Interviewer: What surface of the target does this nanobody cover?

Designer: In the models, it covers a patch of bacterial S-adenosylmethionine decarboxylase proenzyme where a helix lies beside beta strands, mixing hydrophobic and polar side chains. All the structures and binding effects here are computed predictions, not laboratory measurements.

Interviewer: The target sequence is: MNALGRQILVEFYHCNPRVLNDRDRIASAMGEAARLSGATVVEEVFHLFNPYGISGVVVIAESHLSIHTWPEYGYAAVDLFTCGEEILPEKAFEHLQKELGSESVSVMELKRGILEPKDKPLRHKPILPAEDTCGEAA

The starting nanobody is: EVQLVESGGGLVQAGGSLGLSCSASGLKSSFYFLGWYRQAPGKQREFVARIGFGGGAEYADTVKGRFTISRDNAKNTVYLQMNSLKPEDTAVYYCSSTIFTSSPYWGQGTLVTVSS

Here is the predicted structure of the unmutated complex.
Amino acid sequence: MNALGRQILVEFYHCNPRVLNDRDRIASAMGEAARLSGATVVEEVFHLFNPYGISGVVVIAESHLSIHTWPEYGYAAVDLFTCGEEILPEKAFEHLQKELGSESVSVMELKRGILEPKDKPLRHKPILPAEDTCGEAA
Amino acid sequence: EVQLVESGGGLVQAGGSLGLSCSASGLKSSFYFLGWYRQAPGKQREFVARIGFGGGAEYADTVKGRFTISRDNAKNTVYLQMNSLKPEDTAVYYCSSTIFTSSPYWGQGTLVTVSS
């Protein structure tokens, strides 16, 4: 099956509510998670809602890592969209579970960019002499 | 149901090599760490090595340079190549599977005996 990338959805349950409402700690944890996975961070945006809850995204060269928190439920929804095989998502999510204090998780993976090839297999990028690539045929 | 089945244990002389394997079944996602712990008689179970789905490996200091962990994601199998074995490596070796930091699933263990 040919796919350009994948989206990994992680439910973090029983998190520490104080952490889930601390924008600086969430931003730090998300940035470090991206780096530990081997991703190259491009940009970060995090917003603290009134009275509580955070939405944020880390833009990475391979796509993005995003979070939404509900401190009132001890719950965070995190997703990683990635095109690269060099990324180690388990490192990112292990770090996040520790930082959020989550006692249990649920994980789902979706293949994205499922395309019908015309006459040849999908390639995530042309082979280039000096640049990184995004997108991988599964 | 998650099941972990180890194989490859046995008797080996000091300085020798031995390869362990562990077949995992019933895993609901691809994001499990697979790994090895060991327990010598009268001691607590201790970490040996683990490997993530993407191939990132971690080792206990006592085995670095001598042991190599690897995995075959298509077969859901983890391997531990043990070289330059010492008598203190004698233990029951347990395969483990962990989703992130959650409590691990365990295999039944395989005995490795290193004689002097």
């Amino acid at each position: 099956m040919n796919a350009l990338g994948r989206q990994i959805l992680v439910e973090f349950y029983h998190c520490n509510p104080r952490v889930l409402n601390d924008r600086d700690r969430i931003a730090s944890a998300m940035g470090e998670a991206a780096r530990l996975s081997g991703a190259t961070v491009v940009e970060e945006v995090f917003h603290l809602f009134n009275p509580y809850g955070i939405s944020g995204v880390v833009v990475i060269a391979e796509s993005h890592l995003s979070i939404h928190t509900w401190p009132e439920y001890g719950y965070a929804a995190v997703d990683l969209f990635t095109c690269g095989e060099e990324i180690l998502p388990e490192k990112a999510f292990e770090h996040l579970q520790k930082e959020l204090g989550s006692e249990s998780v649920s994980v789902m993976e979706l293949k994205r960019g499922i395309l019908e090839p015309k006459d040849k297999p999908l390639r995530h990028k042309p082979i280039l002499p000096a640049e990184d690539t995004c997108g991988e045929a599964a | 149901e998650v099941q972990l089945v180890e194989s490859g244990g046995g008797l080996v002389q000091a300085g020798g090599s031995l390869g362990l394997s562990c077949s995992a079944s019933g895993l609901k996602s691809s994001f499990y760490f697979l790994g090895w712990y060991r327990q010598a008689p009268g001691k607590q179970r201790e970490f040996v090595a683990r490997i993530g789905f993407g191939g990132g490996a971690e080792y206990a200091d006592t085995v670095k340079g001598r042991f190599t962990i690897s995995r075959d994601n298509a077969k859901n199998t983890v391997y531990l190549q043990m070289n330059s074995l010492k008598p203190e490596d004698t233990a029951v070796y347990y395969c483990s599977s962990t989703i992130f930091t959650s409590s691990p699933y365990w295999g039944q263990g395989t005995l490795v005996t290193v004689s002097s």

How do we follow the changes?

Designer: Residues are numbered sequentially along each chain, without an antibody numbering scheme. Every mutation is in the nanobody, and each design is compared with the template, the best design so far.

Interviewer: What happens with F31Y in CDR1 and F100W in CDR3?

Designer: That design is predicted to bind worse. Both positions stay aromatic, gaining a hydroxyl and a larger ring respectively. Neither the starting nanobody nor this variant has a reliable placement on the target, so contacts cannot explain the difference.

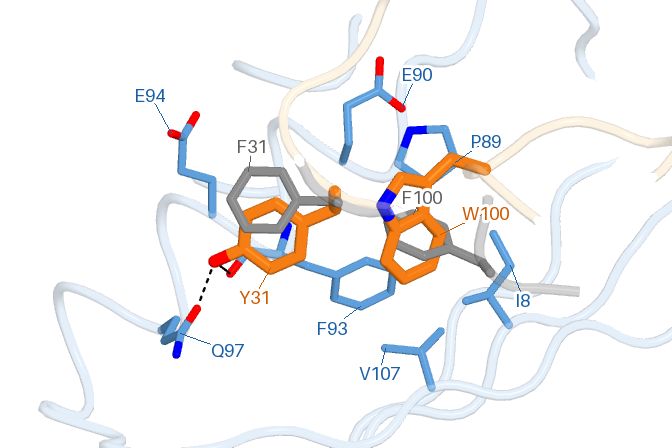
F31Y and F100W near target I8, F93 and V107, with old side chains gray, new ones orange and target residues blue. Dashes in these pictures mark polar contacts in a single prediction; the discussion ignores those that don't recur across predictions.

Interviewer: And F33Y alone, in CDR1?

Designer: It too is predicted to bind worse. The ring gains a hydroxyl that could form hydrogen bonds, but the binding position remains uncertain.

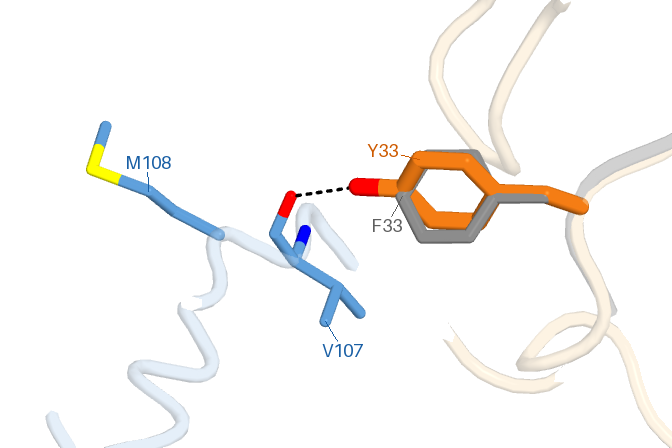
F33Y with target V107 and M108.

Interviewer: Suppose F33Y comes with I99L in CDR3?

Designer: Predicted binding is again worse. Leucine keeps isoleucine's size and moves its branch outward, but there is no dependable complex in which to judge the fit.

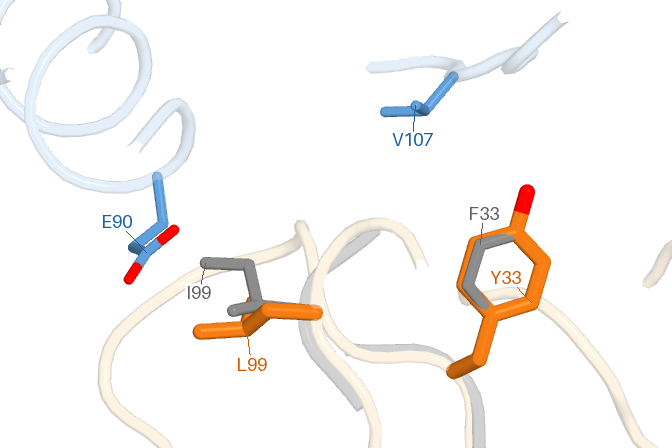
F33Y and I99L with target E90 and V107.

Interviewer: What about G54D and E58D in CDR2?

Designer: The pair is predicted to bind worse. One adds an acid in place of flexible glycine, and the other shortens an existing acid. The placement stays unresolved, leaving the cause unclear.

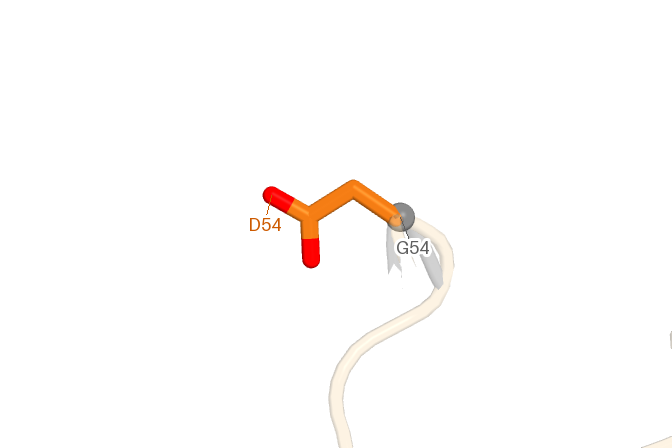
G54D, with no target residue close enough to be drawn.

Interviewer: How do F53Y in CDR2 and F100Y in CDR3 fare?

Designer: They give worse predicted binding. Both rings become more polar, and again there are no trustworthy contacts to interpret. The starting sequence remains the template.

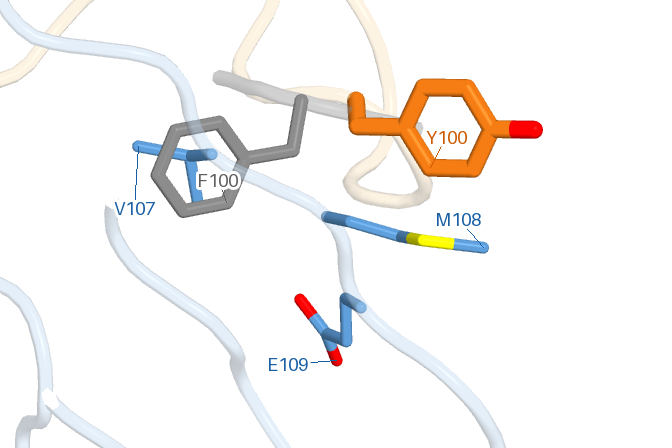
F100Y with target V107, M108 and E109.

Interviewer: What about G54D and F100W, plus Y105R at the end of CDR3?

Designer: This design is predicted to bind better and becomes the template. A defined pose appears, with the nanobody's W100 resting against target V10, F93, E94, V105 and V107. A broad indole plausibly suits this largely hydrophobic spot between helix and strands. The nanobody's D54 and R105 make no consistent target contact, yet tryptophan cannot take sole credit: F100W also appears in the unfavorable pairing with F31Y.

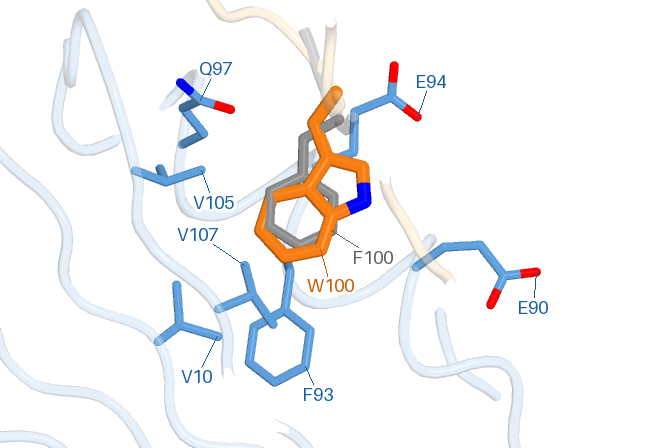
F100W with target V10, F93, E94, V105 and V107.

Interviewer: What do S30T and Y32S in CDR1 do alongside S102A in CDR3?

Designer: The result is predicted to bind far worse. In the template, the nanobody's S30 hydrogen-bonds to target E109, its Y32 to the backbone of target V107, and its S102 to target Q97. The variant has no reliable pose. Alanine lacks a hydroxyl, serine lacks tyrosine's reach and threonine adds bulk, so any of these could disturb the bonds.

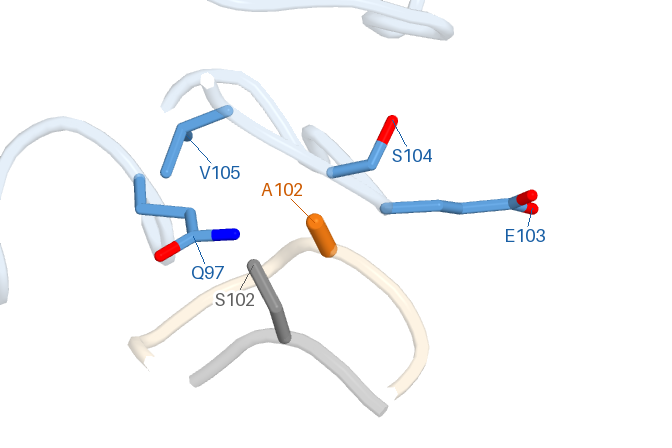
S102A with target Q97, E103, S104 and V105.

Interviewer: And F33Y together with T101R in CDR3?

Designer: Predicted binding is better, and both mutations carry forward. The nanobody's R101 keeps threonine's backbone hydrogen bond and packing with target Q97. It gives up the side-chain bond but reaches target K98, suggesting that length helps along the helix. Position 33 has no steady target contact before or after. Elsewhere, the nanobody's S29 gains a hydrogen bond to target E109, while its F31 loses contact with target V107.

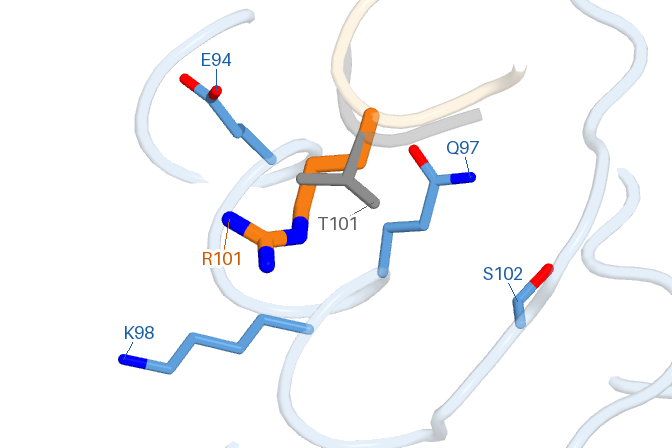
T101R with target E94, Q97 and K98.

Interviewer: What comes of F53Y with S102N?

Designer: This combination is predicted to bind better, making it the new template. Like serine, the nanobody's N102 hydrogen-bonds to target Q97, but it also lies against target S104 and V105 and bonds to the V105 backbone. An amide can both donate and accept hydrogen bonds, which may help it bridge helix and strand. The nanobody's W100 also picks up target E90, while its I99 leaves target V105. Position 53 still lacks a consistent contact, though its contribution is not separated out.

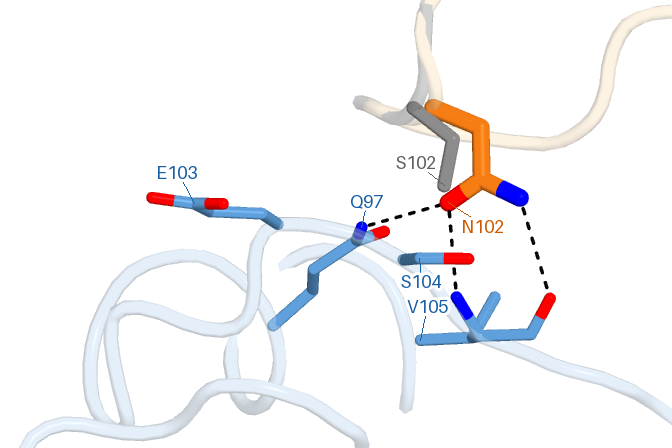
S102N with target Q97, E103, S104 and V105.

Interviewer: How about K28V in CDR1, A57T in CDR2 and I99L?

Designer: Together they are predicted to bind much worse. In the template, the nanobody's K28 lies against target M108 and pairs backbone to backbone with target E109. Its I99 touches target V107, while its A57 has no steady partner. The variant's placement becomes uncertain. Short, branched valine may fit less well than lysine's long chain, but the cause cannot be assigned to one mutation.

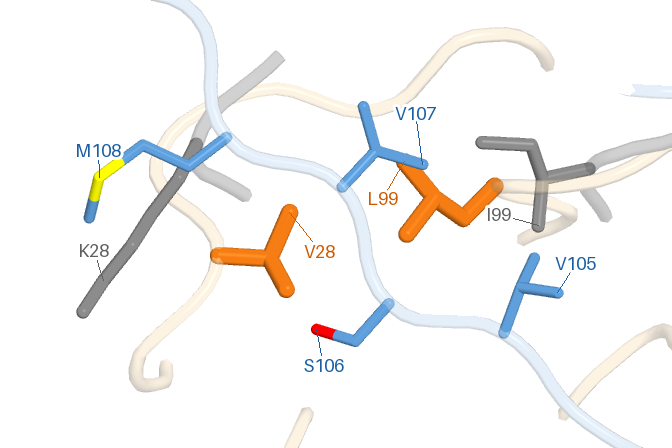
K28V and I99L with target V105, S106, V107 and M108.

Interviewer: What if W100N is paired with N102V?

Designer: Far worse binding is predicted, with no dependable pose. Asparagine at nanobody position 100 is too small and polar to reproduce tryptophan's packing around target F93. Valine at position 102 cannot make the amide's hydrogen bonds to target Q97 and V105. Either loss could plausibly unsettle CDR3.

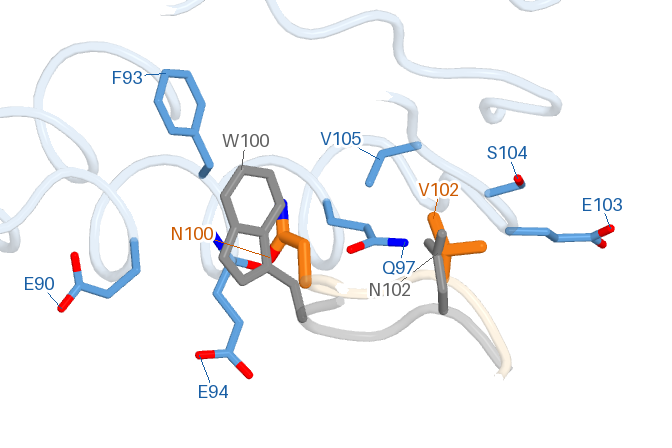
W100N and N102V with target F93, Q97, S104 and V105.

Interviewer: And S30H with I99L?

Designer: That design is predicted to bind far worse, although it keeps a pose. The nanobody's H30 retains its backbone bond to target E109 but lacks serine's side-chain bond. Its S29 also loses a bond to target E109, and its Y32 loses one to the target V107 backbone. Meanwhile, its L99 extends packing from target V107 to V105 and S106, and its F31 regains target V107. The added packing apparently does not make up for the disrupted CDR1 hydrogen bonds.

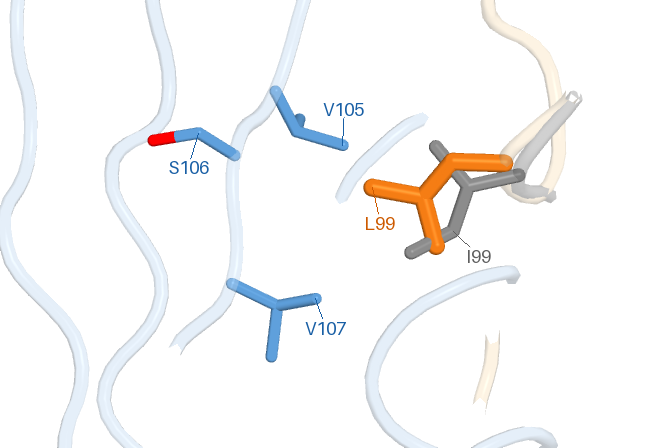
I99L with target V105, S106 and V107.

Interviewer: What does R101Y do by itself?

Designer: It is predicted to bind better and joins the template. Both arginine and tyrosine lie against target E94, Q97 and K98 and keep the backbone bond to Q97, so the contacts do not explain the gain. Perhaps a flat ring fits the helix more snugly, or avoids putting positive charge beside target K98.

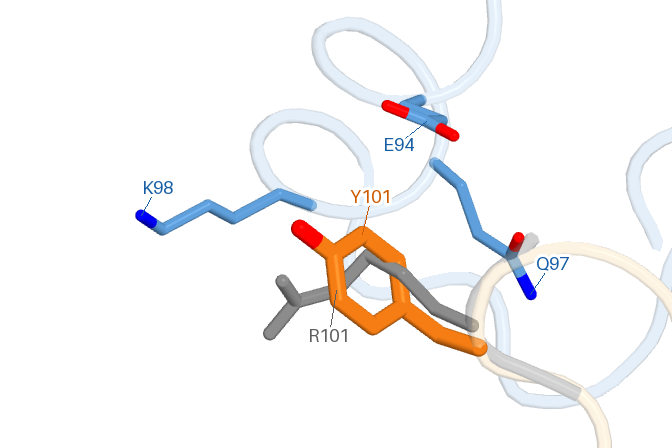
R101Y with target E94, Q97 and K98.

Interviewer: What about S29F?

Designer: This single mutation is predicted to bind much worse. The nanobody's S29 sits against target V107 and E109 and hydrogen-bonds to the latter. With phenylalanine, the pose is no longer reliable. The ring removes the hydroxyl and is probably too bulky for that space.

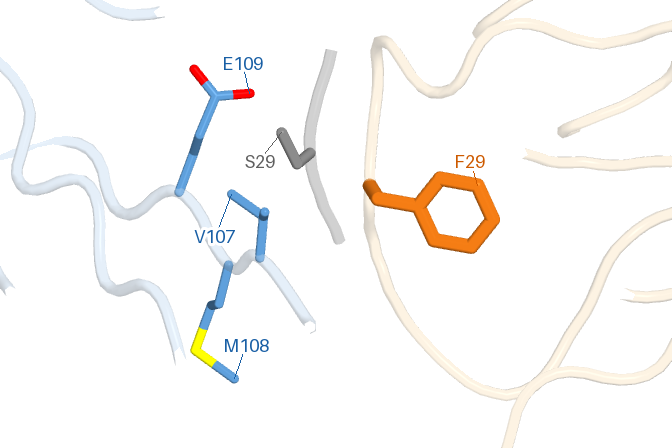
S29F with target V107, M108 and E109.

Interviewer: How does Y32I with I99R turn out?

Designer: Predicted binding is far worse, and the placement becomes uncertain. The nanobody's Y32 and I99 both meet target V107, through a hydrogen bond to its backbone and through packing, respectively. Isoleucine cannot supply tyrosine's hydroxyl, and arginine brings charge to a hydrophobic contact. Either could be responsible.

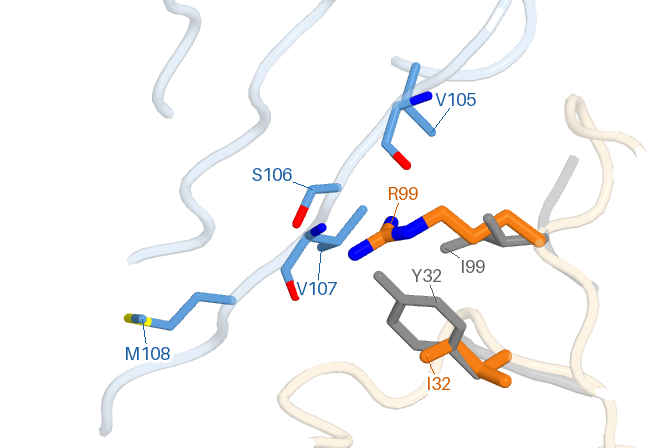
Y32I and I99R with target V105, S106, V107 and M108.

Interviewer: And Y101S?

Designer: It is predicted to bind worse, so tyrosine stays. Serine keeps the backbone bond and packing with target Q97 but no longer reaches target E94 or K98. That suggests the larger side chain helps by covering more of the helix.

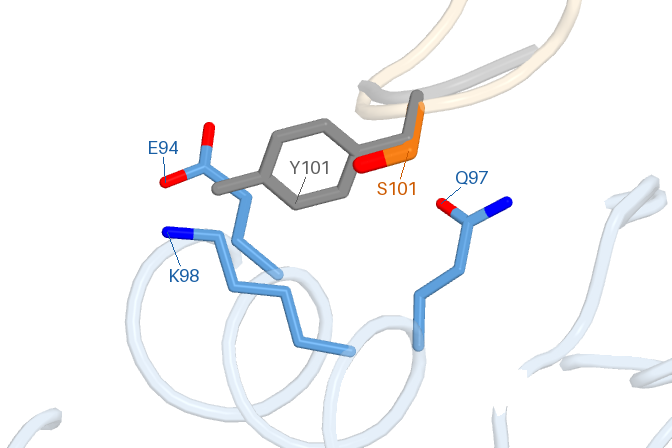
Y101S with target E94, Q97 and K98.

Interviewer: Which design comes out best overall?

Designer: The one carrying F33Y, F53Y, G54D, F100W, T101Y, S102N and Y105R. It is predicted to bind far better than the start, with moderate confidence in the modelled interface.

Its sequence is: EVQLVESGGGLVQAGGSLGLSCSASGLKSSFYYLGWYRQAPGKQREFVARIGYDGGAEYADTVKGRFTISRDNAKNTVYLQMNSLKPEDTAVYYCSSTIWYNSPRWGQGTLVTVSS

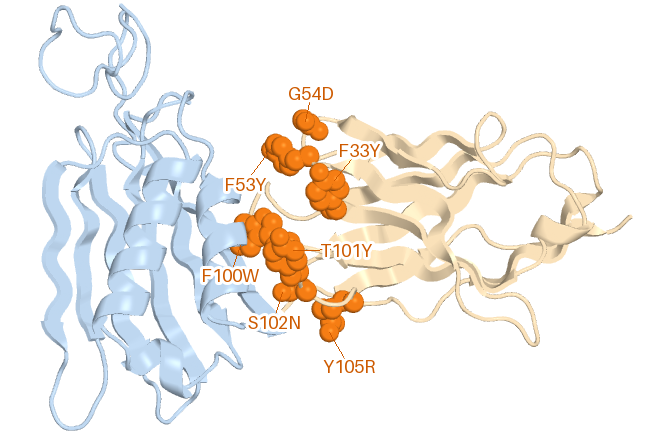
The whole final complex, with the target pale blue, the nanobody pale orange and side chains that differ from the start as orange spheres.

Interviewer: So what does this target want from a binder?

Designer: The predictions favor a CDR3 that spans helix and strand. The nanobody's W100 supplies a large aromatic surface around target V10, F93, V105 and V107, and its Y101 covers target E94, Q97 and K98. Its N102 links target Q97 to the target V105 backbone, while its I99 provides a hydrophobic contact with target V107.

In CDR1, they favor keeping small, polar S29 and S30 for hydrogen bonds to target E109, and Y32 for its reach to the target V107 backbone. The nanobody's K28 lies along target M108, and its F31 rests against target I8, P89, E90 and E109. CDR2 makes no steady contact in the final model.

The clearest things to avoid, each seen in a single mutation, are a bulky ring at nanobody position 29 and a small side chain at 101. The predictions also disfavor replacing S30, Y32, I99, W100 or N102 in the ways tried, although that evidence comes from combined mutations.